The target is a cyclic nucleotide-binding domain-containing protein from Actinomycetes.

Target sequence: MAEILDSLDPQDAKRVLAAGTRLTLPQGWSPIGEGTPADKAYLILEGEVSVRRHGEEVARLGAGNVVGESAIVNHTLRSASVVSLTPLKVVHFTSEQLERLADDVPAFGEALRSAAAERIEG

Starting binder sequence: SKKELIKILKELQSFLPKLYKRLKKELKKAGGGDKKTDEKIDKIFHKIWDELMELMMEVYEEEQ

Structure prediction before any mutation:
């Protein structure tokens, strides 16, 4: 999986990190449930998550990855559940924040769409 | 205990996707073209989901 922060120059990465809300989550918690409406995406700063569809793990994602972006970008319901495998540090973004970021940091908007397209195909 | 409280709250949270899916399915069967109702259901889901996550975090932090 492409790591979104690594695709951005340092100034753009700082803008992205500043635009969202930092949150920590304990291991074993689920910020995203399959088949539910999407209102936030999460950028992983530390830790690892399990992405699950129909009860089966289909991917594990670590720091630098965004989860939950596909449903927002594509205006669909969540296609997978996301469960923390370790304690997490994340930045989360509302749909409004993502829209502003895509305008203000076009490289981030492109990276977000690219990541969303990869998960739809995979 | 606080562990049991978190367990109960996780169980409650786990029911929300199932109820949401069921509610949306039945609304669609009833001719659910009402966009305002669809959006309101989504907003209610997000509020409950977020409040449960916040409550679980508050309980968890007190255990620290």
């Amino acid at each position: 999986m492409a790591e979104i922060l690594d695709s951005l120059d340092p100034q753009d990465a700082k803008r992205v990190l500043a635009a969202g809300t930092r949150l920590t989550l304990p291991q074993g918690w689920s910020p995203i449930g399959e088949g539910t409406p999407a209102d936030k995406a999460y950028l992983i700063l530390e830790g690892e998550v399990s992405v699950r569809r129909h009860g089966e793990e289909v991917a594990r994602l670590g720091a630098g990855n965004v989860v939950g972006e596909s449903a927002i970008v594509n205006h669909t319901l969540r296609s997978a559940s996301v469960v923390s495998l370790t304690p997490l540090k994340v930045v989360h973004f509302t749909s409004e924040q993502l829209e502003r970021l895509a305008d203000d940091v076009p490289a981030f908007g492109e990276a977000l769409r690219s990541a969303a397209a990869e998960r739809i195909e995979g | 205990s606080k562990k049991e409280l978190i367990k109960i709250l996780k169980e409650l949270q786990s029911f929300l996707p199932k109820l949401y899916k069921r509610l949306k399915k039945e609304l669609k069967k009833a001719g659910g073209g009402d966009k305002k109702t669809d959006e309101k259901i989504d907003k209610i889901f997000h509020k409950i989901w977020d409040e449960l996550m916040e409550l679980m975090m508050e309980v968890y932090e007190e255990e620290q």

All structures and binding outcomes described here are computed predictions, not measurements.

The first round makes the change H46L in the binder's second helix, where histidine rests against the target's loop residues P37, A38 and D39. Predicted affinity increases, and this becomes the working design. Leucine keeps P37 and D39, and may suit the nonpolar proline ring better. Contacts also shift elsewhere, with binder Q13 gaining a hydrogen bond to the backbone of target S30, so the benefit may not be purely local.

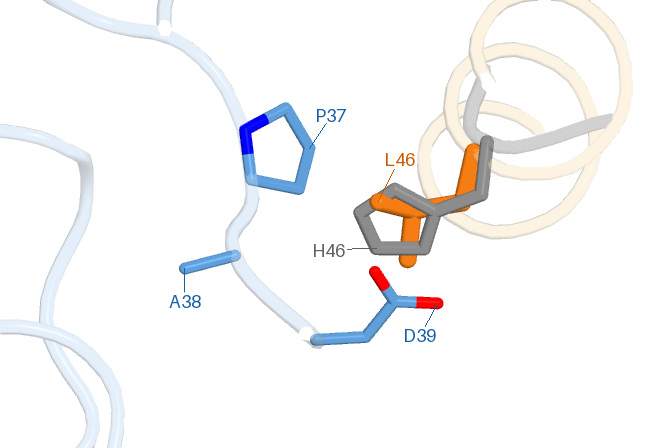
H46L beside target P37, A38 and D39, with the old side chain gray, the new one orange and target residues blue. Only one of the repeated predictions is pictured each time, with dashes for its possible hydrogen bonds; only those that persist from model to model count as bonds in the text.

Next comes L9Q, in the first helix, where leucine only grazes target W29. Predicted binding is reduced. Glutamine reaches target W29 and hydrogen-bonds to the S30 backbone, but binder K10 and Q13 lose their contacts with W29, and K10 its bond to target Q27. The new interactions may cost more than they bring.

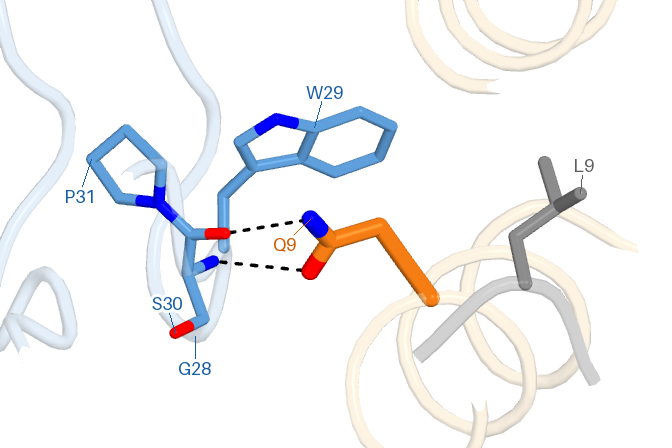
L9Q near target G28, W29, S30 and P31, with the old binder laid onto the new pose.

Y60F removes the hydroxyl from a second-helix tyrosine lying against target T24, L25 and P26. Predicted binding is unchanged, and the tyrosine stays. Phenylalanine keeps these neighbors and adds target P87, suggesting that the ring does the work.

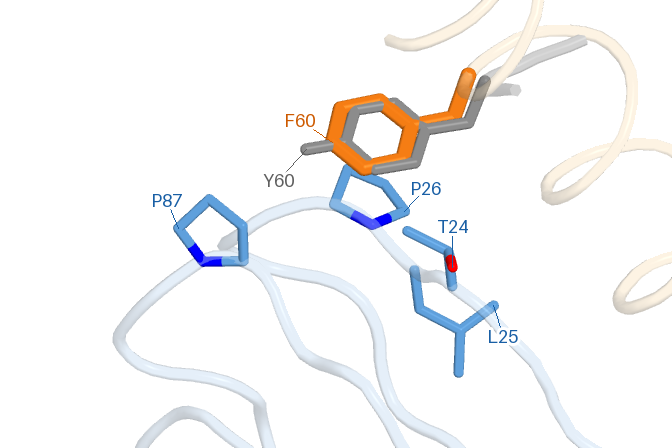
Y60F with target T24, L25, P26 and P87.

D50E lengthens a second-helix aspartate that forms a salt bridge with target K40 while sitting near the like charge of target D39. The variant is level by the score and is set aside. Glutamate preserves both the attraction and the repulsion, which likely explains the tie.

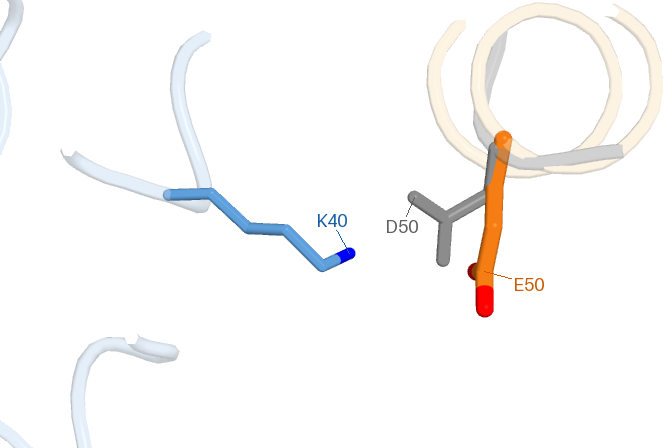
D50E with target K40.

Y20K replaces a first-helix tyrosine that covers target T36 and P37. Predicted affinity decreases sharply. The variant has no reliable modelled pose, so its contacts cannot be read. A flexible, charged lysine is plausibly a poor substitute for a broad ring against proline.

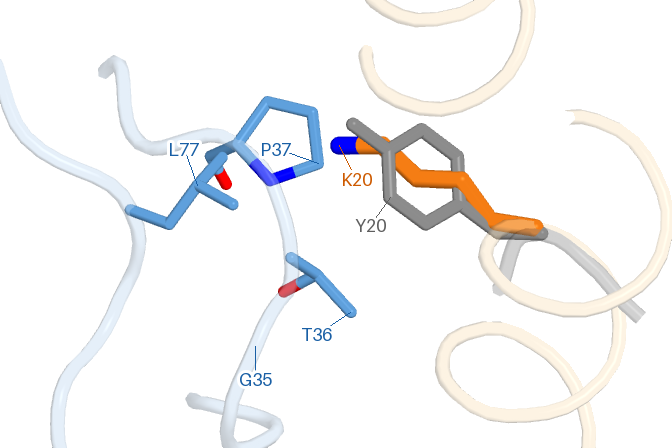
Y20K near target G35, T36, P37 and L77, with the variant laid onto the earlier design's pose.

The next round combines K21F and E39K. Binder K21, in the first helix, hydrogen-bonds to the backbone of target E34 and touches G35, while binder E39, in the second, has no lasting contact with the target. Predicted binding is essentially unchanged, and neither is kept. Phenylalanine lies against target G35 and T36, perhaps offsetting the lost bond, and the new lysine also stays clear of the target.

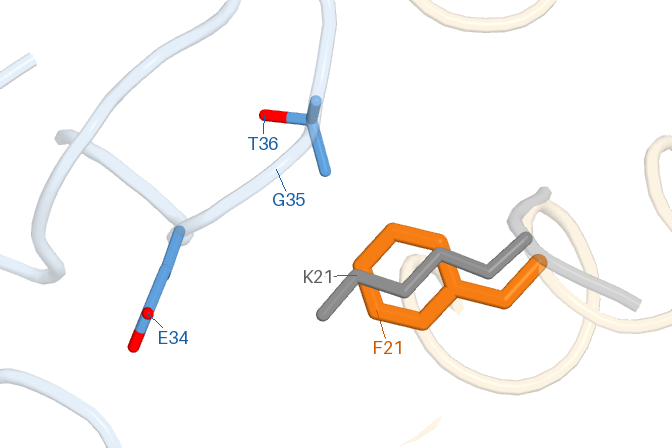
K21F with target E34, G35 and T36.

I41V trims a second-helix residue that does not consistently touch the target. Predicted affinity holds steady, so isoleucine remains. Valine makes no stable contact either, and small rearrangements elsewhere appear to have no net effect.

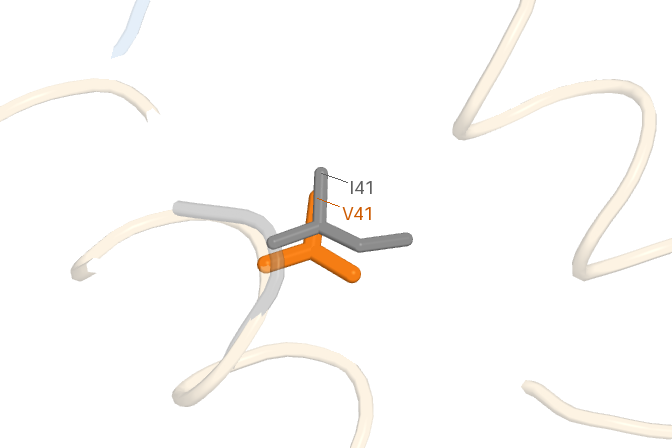
I41V, with no target residue close enough to be drawn.

M56V shortens a second-helix methionine that meets target P26 and W29. The variant is superior by the score and becomes the working design. Valine keeps both contacts, while binder L9 and L52 now reach target W29 and binder W49 reaches target G33. A compact side chain may let the helices settle more closely around the target's tryptophan.

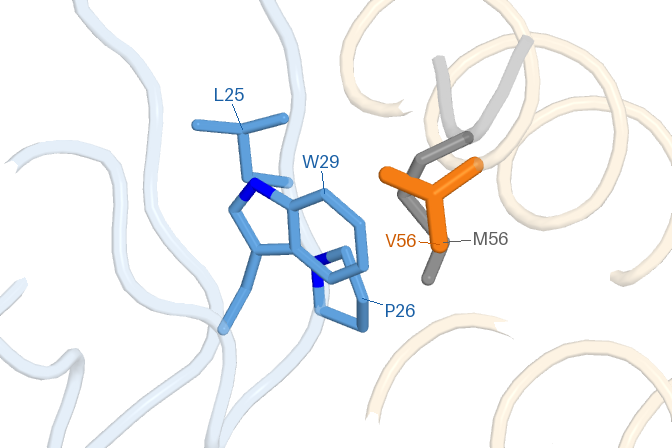
M56V with target L25, P26 and W29.

P17R replaces a first-helix proline that touches target T36. Predicted binding stays about the same, and proline is retained. Arginine contacts target G33 and T36 and hydrogen-bonds to the E34 backbone, but binder K21 loses its own bond to that residue and its contact with G35. One side chain seems simply to take over from another.

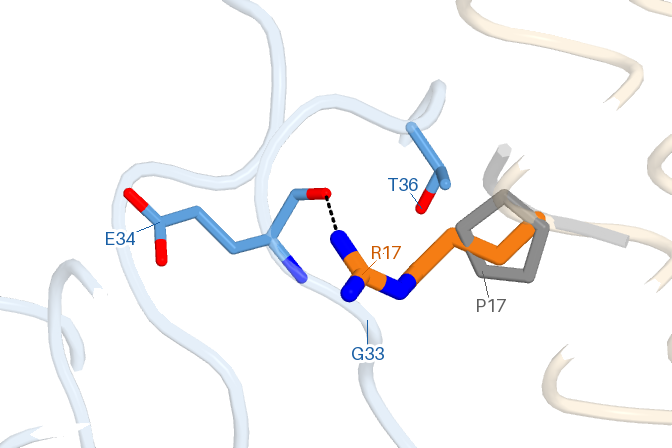
P17R with target G33, E34 and T36.

M53I alters a second-helix methionine nestled among target L23, L25, W29, P31 and Y42. Predicted affinity decreases. Isoleucine retains only W29. Although similarly hydrophobic, it is shorter and branches near the backbone, so it probably cannot reach the strands that carry L23 and Y42.

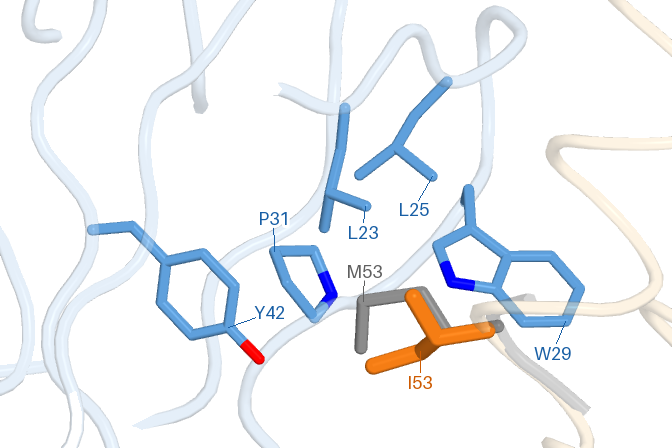
M53I with target L23, L25, W29, P31 and Y42.

Y60F returns, now alongside binder V56, with the tyrosine still against target T24, L25 and P26. Again predicted binding is unchanged and the change is dropped. Phenylalanine adds target P87 as before, further evidence that the hydroxyl is dispensable.

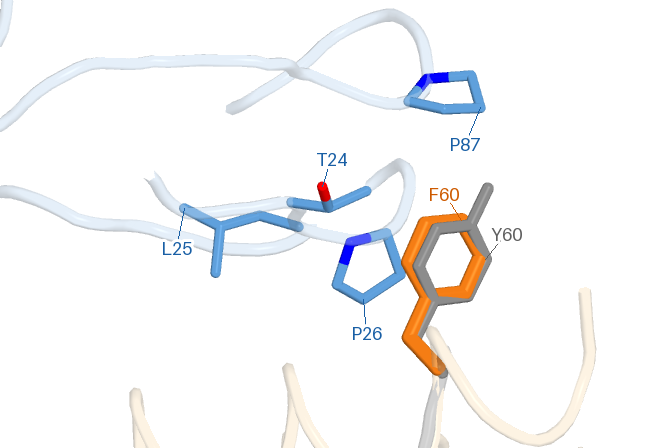
Y60F beside target T24, L25, P26 and P87.

I6L and Y20Q are made together in the first helix, where I6 touches target P26 and Y20 rests on target T36 and P37. The pair is far inferior by the score, and no dependable pose emerges. The two effects cannot be separated, though the earlier result with lysine makes loss of the ring at position 20 the likelier cause.

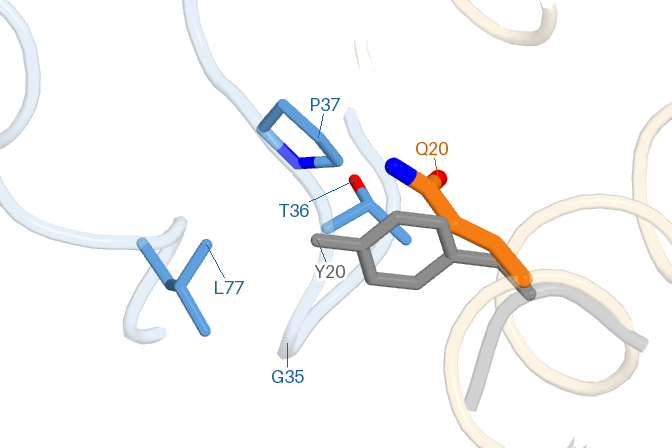
Y20Q near target G35, T36, P37 and L77, with the variant laid onto the earlier design's pose.

W49D is paired with Y60F. Binder W49, in the second helix, lies along target P31, I32 and G33 and hydrogen-bonds to the P31 backbone, while Y60 covers target T24, L25 and P26. Predicted binding is reduced. Aspartate trades the tryptophan's contacts for a salt bridge with target K40, and binder M53 loses target L25 and W29. F60 behaves as it did alone, when it was neutral, so the missing tryptophan is probably responsible.

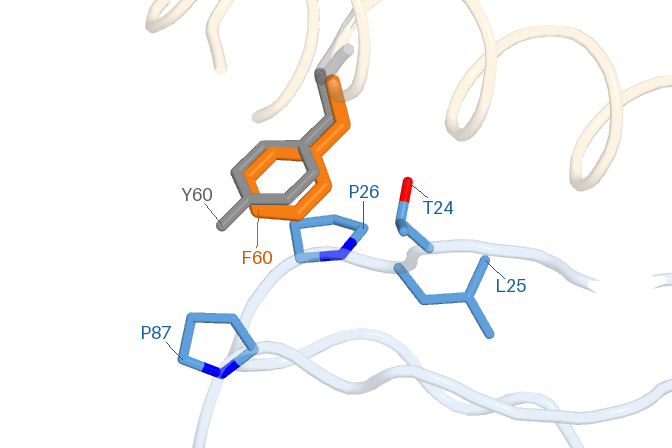
Y60F, from the paired variant, with target T24, L25, P26 and P87.

D50L removes the binder charge that pairs with target K40 and lies near target D39. Predicted affinity is about the same, and aspartate stays. Leucine only brushes target K40 and H92. Losing attraction and repulsion together may roughly cancel out.

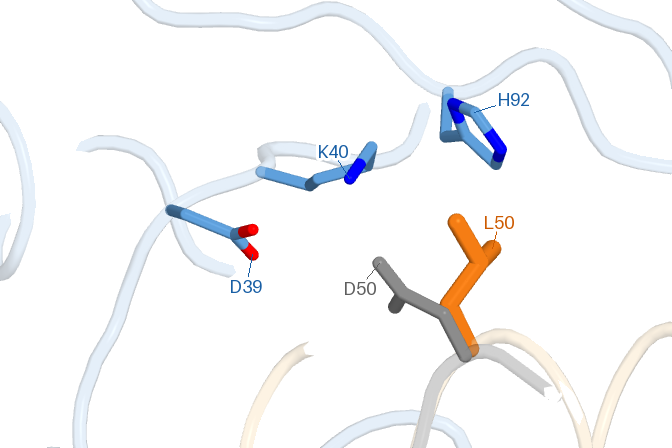
D50L with target D39, K40 and H92.

K10N shortens a first-helix lysine that hydrogen-bonds to the backbone of target Q27 and lies across G28 and W29. The result is inferior by the score. Asparagine keeps only W29, and binder Q13, M53 and M57 also lose some contact. A short polar side chain likely covers too little of this loop.

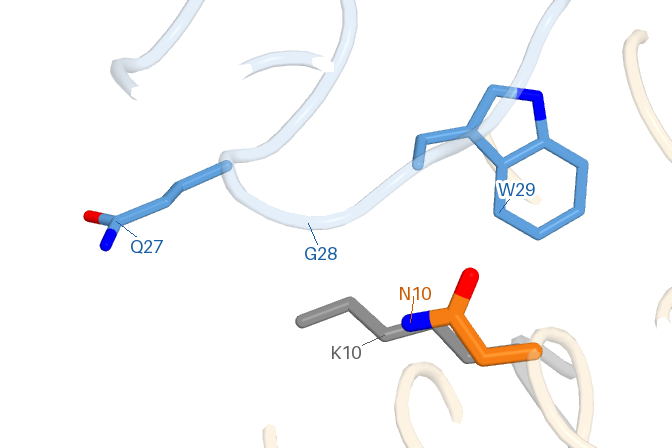
K10N with target Q27, G28 and W29.

K10F and M57S follow together, replacing that same lysine on target Q27, G28 and W29 and a second-helix methionine against target L23 and T24. Predicted binding is improved, and both enter the working design. Phenylalanine gives up the hydrogen bond but spreads over target P26, G28 and W29, surfaces well suited to a flat ring. Serine keeps target L23 and hydrogen-bonds to the T24 backbone. Either change or both could account for the gain.

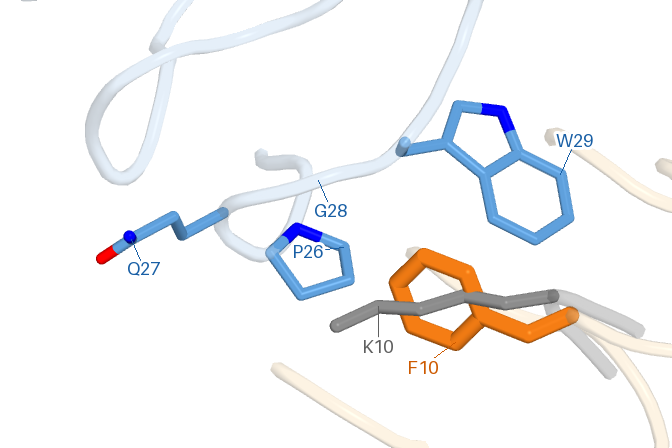
K10F with target P26, Q27, G28 and W29.

D50N neutralizes the binder aspartate, still close to target K40 and D39. Predicted binding is unchanged, so it is not adopted. Asparagine exchanges the salt bridge for a hydrogen bond to target D39. As with glutamate and leucine, this position seems to have little net influence.

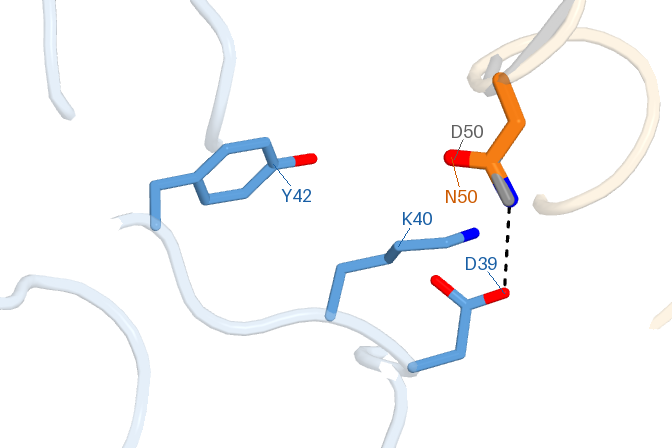
D50N with target D39, K40 and Y42.

M53E is combined with Y60F. The methionine contacts target L23, L25, W29, P31 and Y42, and the tyrosine target T24, L25, P26 and P87. The pair ties by the score and is not carried forward. Phenylalanine keeps the tyrosine's contacts. Glutamate retains only target L23 and Y42, but hydrogen-bonds to Y42, which may compensate.

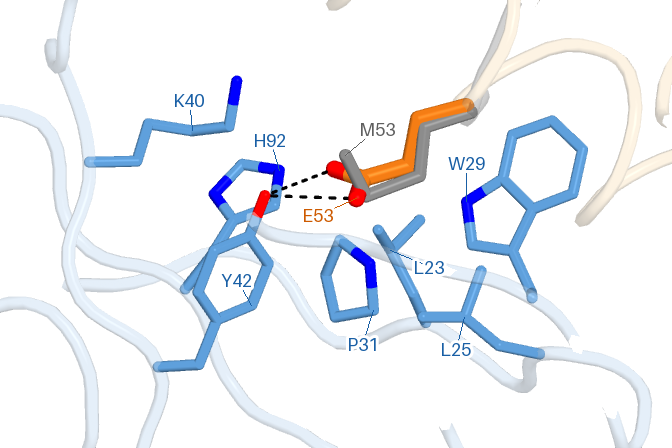
M53E, from the paired variant, with target L23, L25, W29, P31, K40, Y42 and H92.

M53E is then made alone, removing the same methionine contacts. Predicted affinity is again level, and methionine stays. Glutamate once more touches target L23 and bonds to Y42, while binder E61 gains a bond to the target's T24 backbone. Set beside isoleucine, this suggests that reach matters more here than hydrophobicity alone.

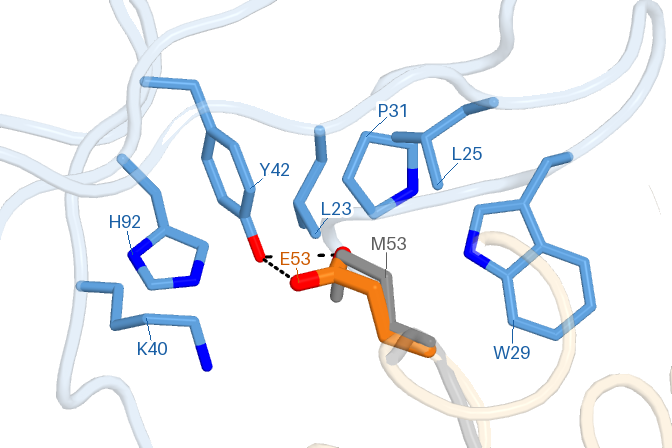
M53E alone with target L23, L25, W29, P31, K40, Y42 and H92.

The best design overall carries K10F, H46L, M56V and M57S. It is far superior to the start by the score, and its interface is predicted with confidence.

Final binder sequence: SKKELIKILFELQSFLPKLYKRLKKELKKAGGGDKKTDEKIDKIFLKIWDELMELVSEVYEEEQ

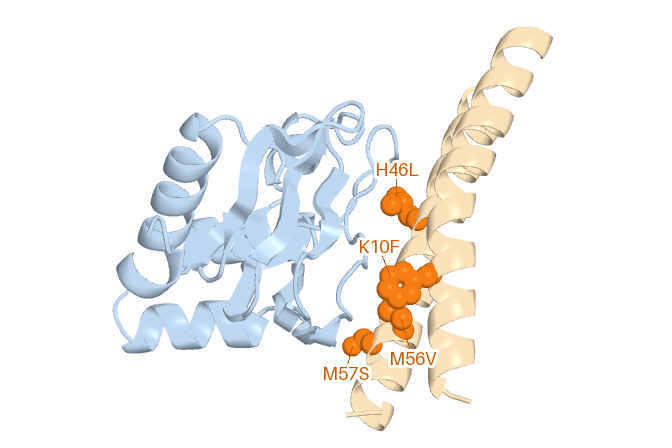
The whole final complex, with the target pale blue, the binder pale orange and side chains that differ from the start as orange spheres.

The predictions favor a binder that covers the target's loop from P26 to D39 with largely nonpolar side chains, supported by hydrogen bonds to its backbone. Around target W29, they favor leucine at binder position 9, a compact valine at 56, and a side chain at 10 large enough to span G28 and W29. Phenylalanine serves there, though it was only tested together with serine at 57. Around target P37, they favor tyrosine at binder position 20 and leucine at 46.

Between these patches, tryptophan at binder position 49 supplies both broad contact and a bond to the target's P31 backbone. Position 53 appears to need a long side chain that reaches target L23 and Y42, and position 60 accepts either tyrosine or phenylalanine. Binder positions 17, 21, 39, 41 and 50 tolerate the substitutions tried, without predicted gain.

The predictions argue against replacing the rings at binder positions 20 and 49 with polar or charged groups, against a short polar residue at 10 or isoleucine at 53, and against adding a hydrogen bond or salt bridge at the expense of existing close contacts.